# Mutating a nanobody against a winged helix-turn-helix protein

Target, a winged helix-turn-helix domain-containing protein from Halorutilus salinus: MSEAETKGDTEPYAEDSVLTAVFGNHAEPKILAALLSEPDQDMNVTRIAELAGVSRKTVYEHLDRFVELGLVEQPREVAGSKMYVIDTEDDAAEKLADFEWGMIDRVAELRE

Starting nanobody, numbered sequentially along the chain: QVQLVETGGGLVQAGGSLRLSCAASGRSIRFFAVAWFRQAPGTEREFVALITPGGSTEYADSVKGRFVISRDNDKNMAYLQMNSLKSEDTAIYYCGAMGRGARPDISNPEKYSYWGQGTQVTVSS

A model of the two together, with the target as the first chain:
């Protein structure tokens, strides 16, 4: 019982993320956790899907709404691929990041 | 990518003050925690202070009450005000930035994604 998990090394990043621990294993918190994990790196849909642990179809279903809400920057194209990143100039995105940071220690202690 | 550059180090007498700056470029550090570490010769990097995106702070016991970390997200900067300096504060000071995926051990240098080159602080008695 004590060694429930050595890590999610073989699992998508979002499976062990703060947002999924707080809000549950749903597509939206998983995708947002993936985007927040690399706030300085543009990512294509394939990379977002890998980090979030969802299909590319699922990512497409939610990304446009996050862009419309201002949480994610308007995508740009690089070599024919749309590239997405969290909007670090958006106040709501900042508050979400700060919430994630505020819960990190509590979530980590829960898993110990 | 984020690049970090420390400035403000120098020689100072015990009891004096210095203010270190950590300038970020490339991308905003608004979503990163920023920390100062220090390293004296023959030692490992030692945690000094951290400030979260929302402004919450943590300090090593050895510097509490003497050092103040702050940030200015509009300028993409973080600062370390060091007061009442002691000879044991002599070290190279590094700023580091940690993303959300790199939790929860703030004192572990391996959890930080970006580092500056360091700035020397020397406190003479």

All structures and outcomes here are computed rather than measured.

## 1. R27H + P53I

Binder R27 (CDR1) touches target D40 and forms salt bridges with D42 and E73, while binder P53 (CDR2) rests on target W101. How does R27H + P53I compare?

Prediction: The mutant underperforms in silico, and the starting design remains the template. It has no reliable pose, so contacts cannot implicate either mutation.

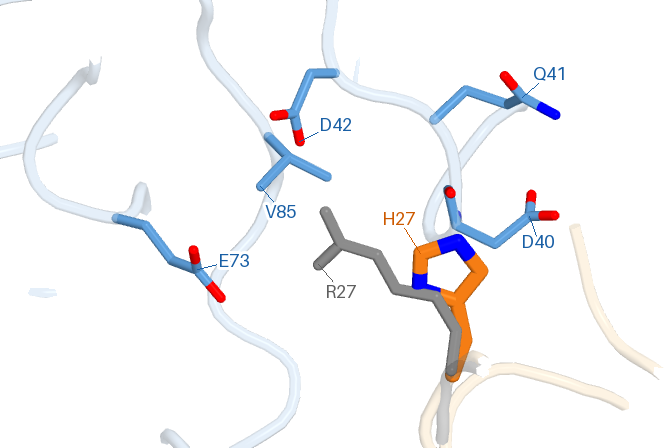
R27H overlaid on the template's pose near D40, D42 and E73, with the old side chain gray, the new one orange and target residues blue. The close-ups each come from a single predicted structure, whose polar contacts are dashed; the text counts only contacts that most of the models share.

## 2. G99S + S107Y

Neither G99 nor S107 in the binder's CDR3 holds a steady contact. What does G99S + S107Y do?

Prediction: The modelled interface improves greatly, making this the template. S99 hydrogen-bonds to the backbone of target S37 and meets P39, while Y107 makes no lasting contact. Binder R103 gains a salt bridge to target D105, and R27 loses target E73. Serine may anchor the loop, though its contribution is not isolated.

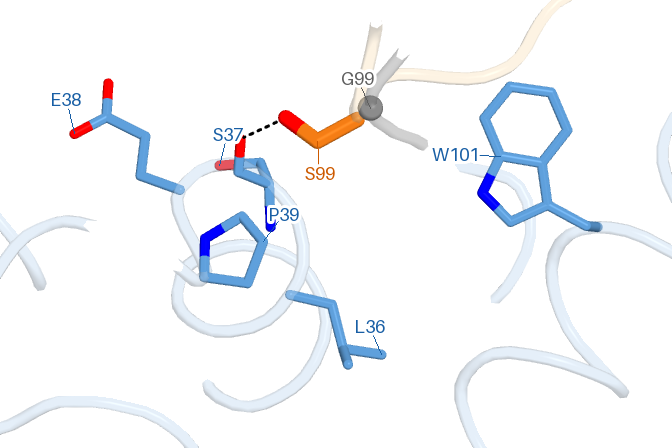
G99S beside target S37 and P39.

## 3. F31Y + S99R

Binder F31 (CDR1) nestles among target L36, P39, I86, T88, A93, E94 and A97; binder S99 bonds to target S37. What follows from F31Y + S99R?

Prediction: Binding is predicted to weaken sharply, with no dependable pose. Either the added hydroxyl or the long arginine could crowd its site.

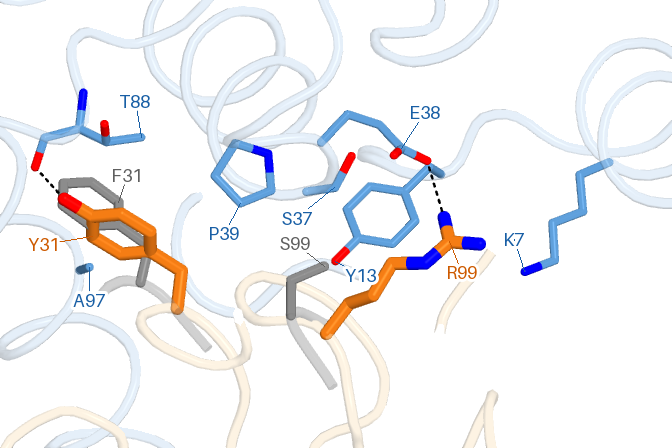
F31Y + S99R with target S37, P39, T88 and A97.

## 4. R27K + M98V

Binder R27 contacts target D40, bonding to its backbone, and pairs with D42 near the like-charged R76. Binder M98 (CDR3) touches target W101. How does R27K + M98V fare?

Prediction: It performs about equally in silico, and the template stays. K27 keeps only contact with D40, and V98 still meets W101. Binder G101 and A102 gain backbone hydrogen bonds to target Y13, perhaps offsetting the lost salt bridges of R27 and R103.

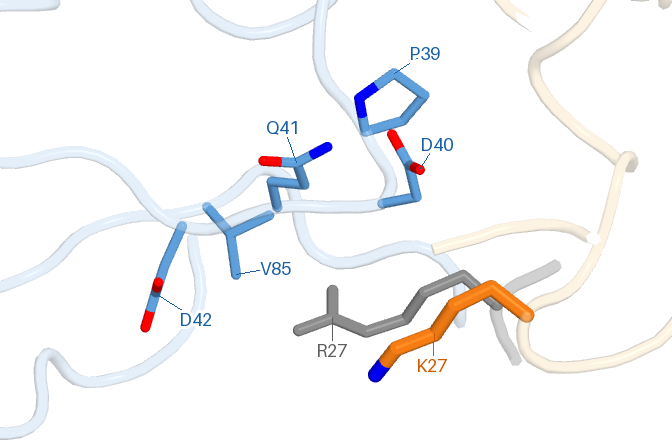
R27K near target D40 and D42.

## 5. A102F + I106L

In the binder's CDR3, A102 has no steady partner and I106 only grazes target W101. What is the effect of A102F + I106L?

Prediction: This mutant outperforms the template in silico and replaces it. L106 settles against W101, possibly helped by leucine's different branching, while F102 finds no steady partner. Binder Y114 gains a hydrogen bond to target Q41, although R27, R30 and M98 lose contacts. Neither mutation can be credited alone.

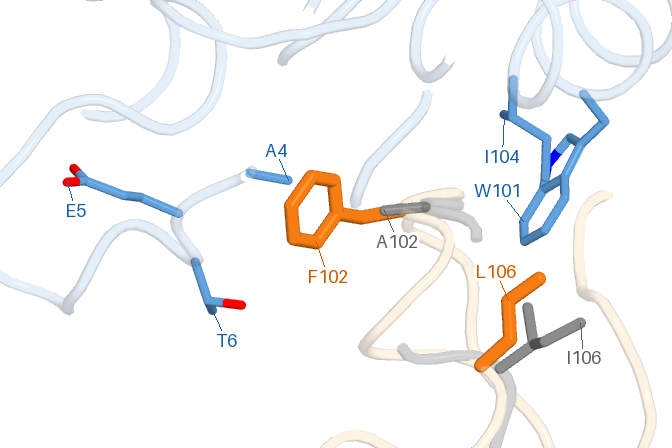
A102F + I106L with target W101 and I104.

## 6. F32W + Y114D

Binder F32 (CDR1) lies against target P39 and D40, and binder Y114 (CDR3) hydrogen-bonds to target D40 and Q41. What happens with F32W + Y114D?

Prediction: The modelled interface deteriorates severely, leaving no trustworthy pose. Tryptophan may be too large, and aspartate may repel the acidic loop.

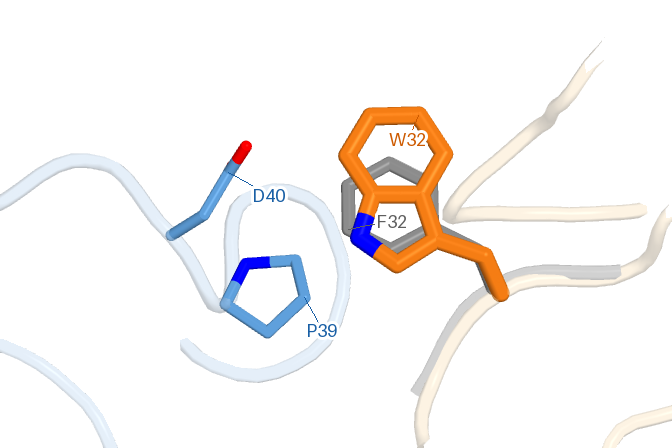
F32W beside target P39 and D40.

## 7. F31D + S99E

Binder F31 occupies its largely nonpolar pocket, and binder S99 touches target S37 and P39. How does F31D + S99E perform?

Prediction: It underperforms badly in silico, and its placement is uncertain. Both mutations bring negative charge toward an already acidic surface, a plausible penalty.

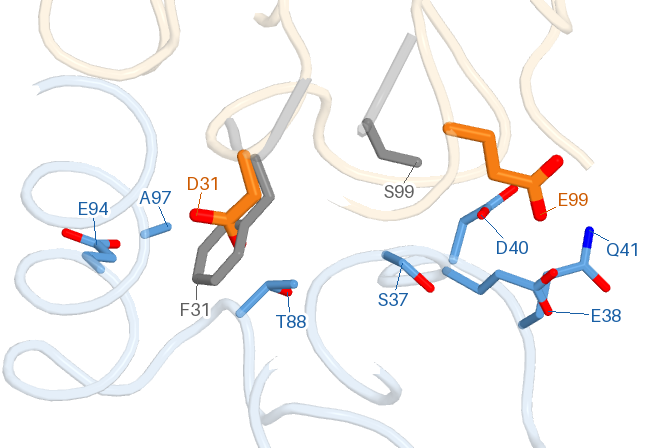
F31D + S99E overlaid on the template's pose near target S37, E38, E94 and A97.

## 8. M98F + D105S

In the binder's CDR3, M98 now just brushes target W101, and D105 has no steady contact. What does M98F + D105S change?

Prediction: Much weaker binding is predicted. F98 also just brushes W101 and S105 has no partner, so the contacts leave this unexplained.

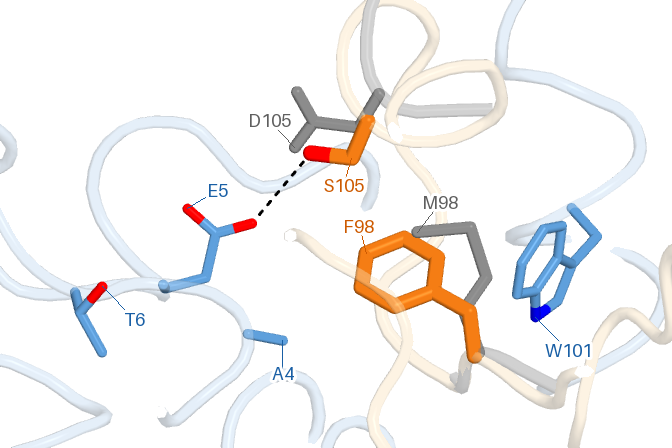
M98F + D105S with target W101.

## 9. F31Y + S99T

Binder F31 sits between target L36, I86 and their neighbours, while binder S99 holds the backbone of target S37. What comes of F31Y + S99T?

Prediction: The modelled interface deteriorates greatly, and the nanobody docks differently. Y31 now meets target D16, S17, V18, I104 and R111, and T99 touches target W101. The original sites may lack room for the extra hydroxyl or methyl.

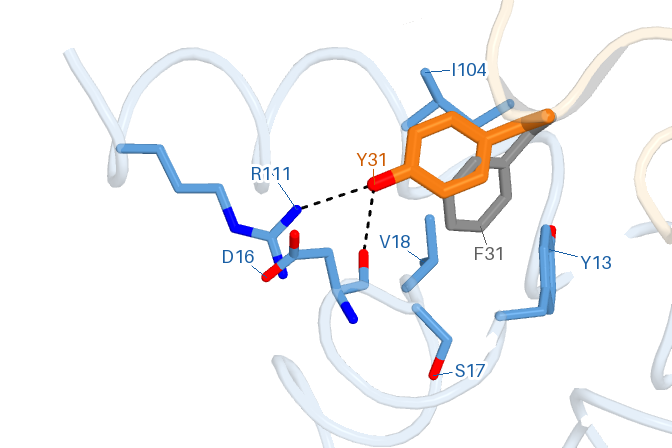
F31Y near target D16, V18, I104 and R111, with the old binder overlaid on the new pose.

## 10. R27T + F32N

Binder R27 touches target D40 and pairs with D42; binder F32 covers target P39 and D40. How does R27T + F32N compare?

Prediction: The mutant falls far below the template in silico. T27 keeps D40 but loses the salt bridge, N32 loses steady contact, and binder Y114 releases target Q41. Mutant 4 tolerated losing that salt bridge, which casts suspicion on the missing ring.

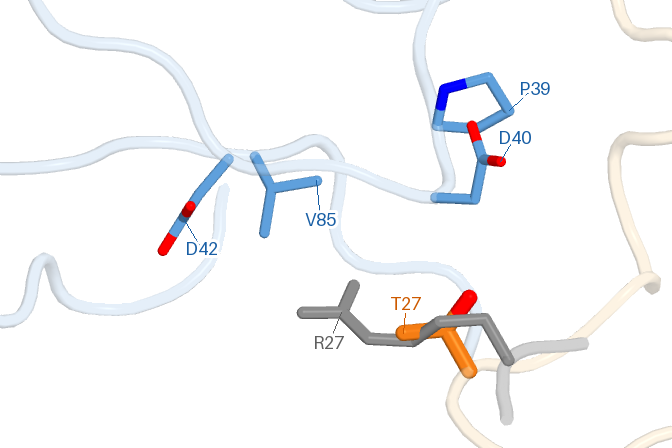
R27T near target D40 and D42.

## 11. G101V

Binder G101 (CDR3) lightly touches target Y13, V18, W101 and I104. What does G101V do?

Prediction: Binding is predicted to strengthen, and this becomes the template. V101 fits against target V18, E100, W101 and I104 and makes a backbone hydrogen bond to Y13. Binder R103 also gains contact with I104. Valine probably fills a hydrophobic hollow that glycine left empty.

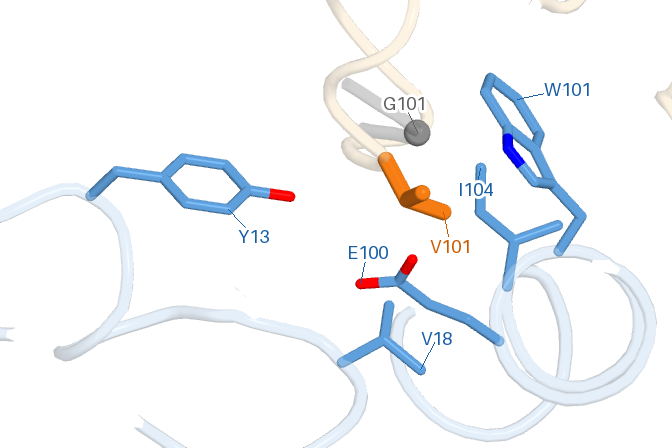
G101V among target Y13, V18, E100, W101 and I104.

## 12. G54E

Binder G54 (CDR2) hydrogen-bonds through its backbone to target D98. What is the effect of G54E?

Prediction: The modelled interface is about as good, and the template is kept. E54 trades that bond for contact with target D98 and W101, apparently an even exchange.

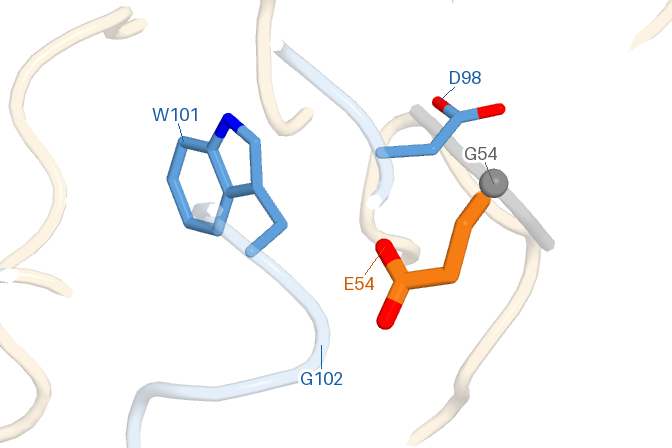
G54E beside target D98 and W101.

## 13. R103K + L106F

In CDR3, binder R103 touches target I104 and A108 and pairs with target D105. Binder L106 rests on target W101 and I104. How does R103K + L106F fare?

Prediction: It underperforms by a wide margin in silico. K103 keeps the salt bridge but leaves A108, and F106 loses steady contact altogether. The ring may not fit where leucine did, though lysine could share the blame.

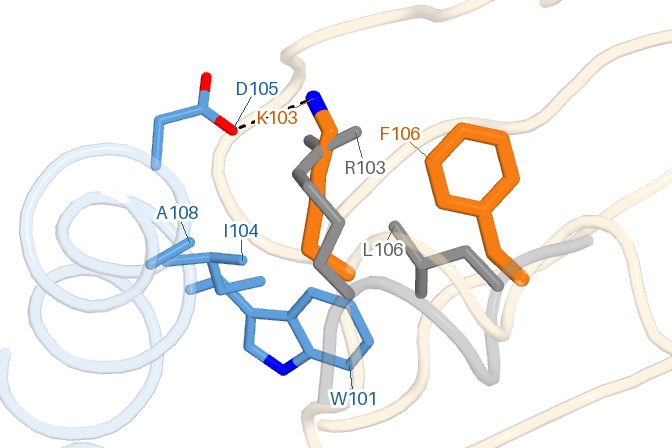
R103K + L106F with target W101, I104, D105 and A108.

## 14. Y114N

Binder Y114 lies against target D40 and hydrogen-bonds to it and Q41. What follows from Y114N?

Prediction: The mutation is predicted to weaken binding. N114 only skims D40, and contacts shift in the binder's CDR1 and CDR2. Asparagine seems too short to replace tyrosine's bonds.

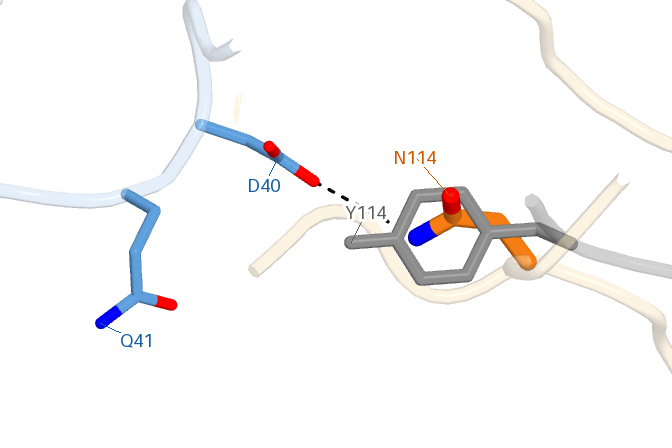
Y114N near target D40 and Q41.

## 15. V101M + R103W

Binder V101 fills the hollow by target V18 and W101, and binder R103 pairs with target D105. What happens with V101M + R103W?

Prediction: The modelled interface deteriorates. M101 keeps valine's contacts, and W103 still touches target I104 and A108. The salt bridge is gone, however, and binder E58 lies near target D105, so poorer charge matching may contribute.

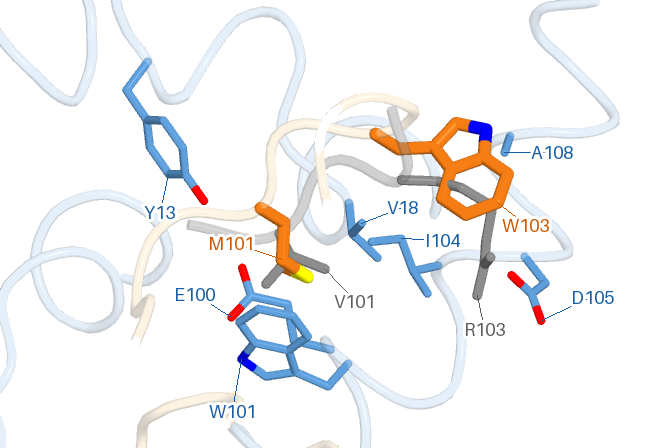
V101M + R103W with target V18, W101, I104, D105 and A108.

## 16. F31D

Binder F31 is enclosed by target residues including L36, I86, E94 and A97. How does F31D perform alone?

Prediction: Binding is predicted to weaken drastically, and no convincing pose emerges. This mutation suffices to spoil the model, probably by replacing a buried ring with a charge that is costly to bury.

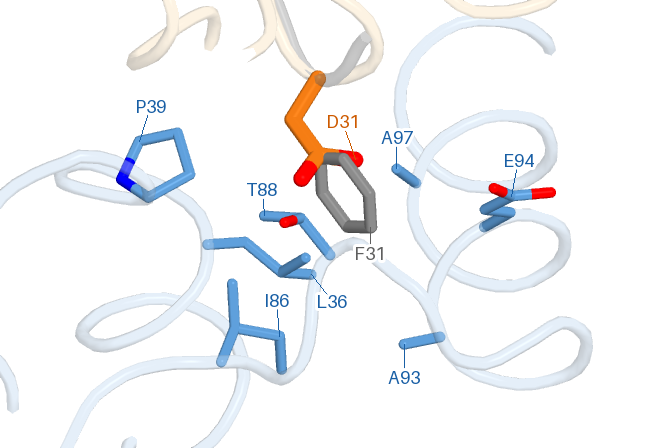
F31D overlaid on the template's pose among target L36, I86, E94 and A97.

## 17. F102R

Binder F102 makes only glancing contact with target I104. What does F102R change?

Prediction: The mutant roughly matches the template in silico and is not adopted. R102 leans on target Y13 and hydrogen-bonds to its backbone without clear benefit, suggesting a tolerant position.

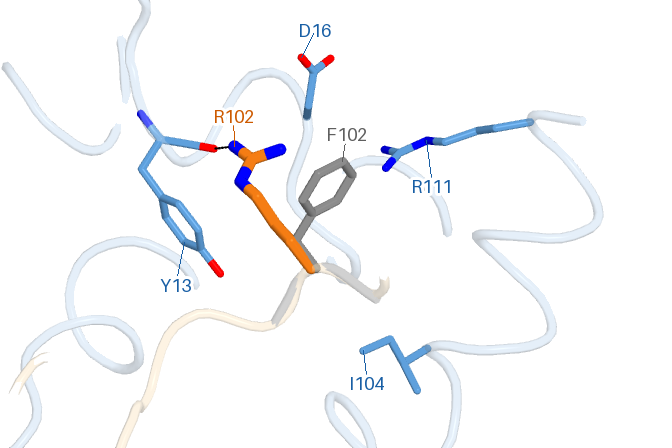
F102R near target Y13 and I104.

## 18. F31L + R103V

Binder F31 reaches target L36 and A93 in its pocket, and binder R103 forms its salt bridge with target D105. How does F31L + R103V compare?

Prediction: It underperforms in silico. L31 stays in the pocket but misses L36 and A93, while V103 keeps its nonpolar contacts without the salt bridge. Either loss could matter.

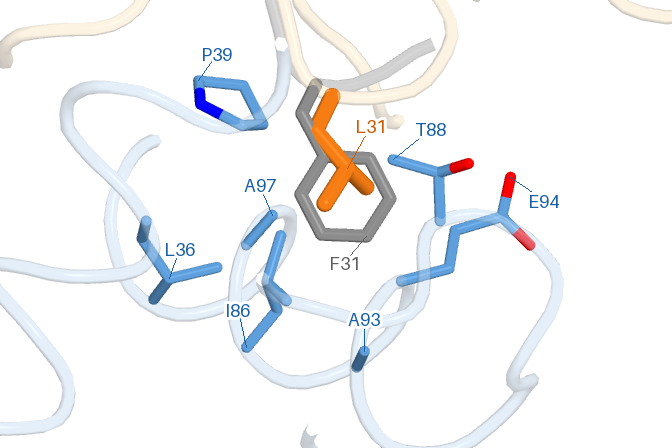
F31L among target L36, P39, I86, A93 and A97.

## What the predictions favor

The best design is mutant 11, carrying G99S + G101V + A102F + I106L + S107Y. It far outperforms the start in silico, with a confidently modelled interface.

Its sequence: QVQLVETGGGLVQAGGSLRLSCAASGRSIRFFAVAWFRQAPGTEREFVALITPGGSTEYADSVKGRFVISRDNDKNMAYLQMNSLKSEDTAIYYCGAMSRVFRPDLYNPEKYSYWGQGTQVTVSS

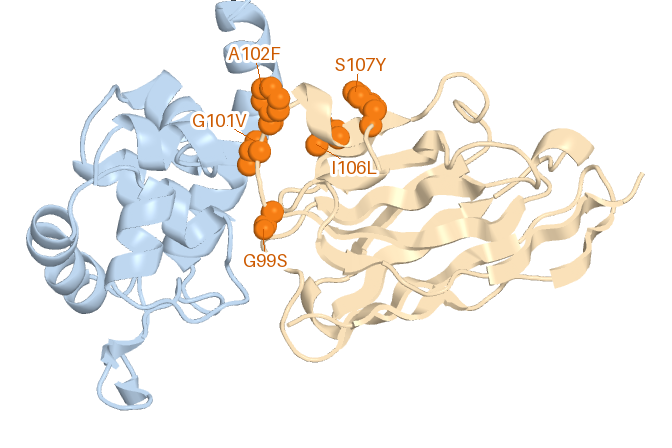
The final complex, with the target pale blue, the binder pale orange and the mutated side chains as orange spheres.

The predictions favor phenylalanine at binder position 31, filling the pocket lined by target L36, P39, I86 and A97. Around target W101 and I104, they favor aliphatic side chains, namely binder V101 and L106. The target's S37–D42 loop suits a small hydrogen-bonding residue at binder position 99 and the aromatic F32 and Y114. Binder R27, R30 and R103 complement target D42, E94 and D105, although not every salt bridge appears essential. Binder positions 54 and 102 tolerate the changes tried.

The models argue against aspartate at binder position 31 and against shortening Y114. On evidence from paired mutations only, they also discourage tyrosine or leucine at 31, replacing F32, enlarging S99, placing a ring at 106 and removing the positive charge at 103.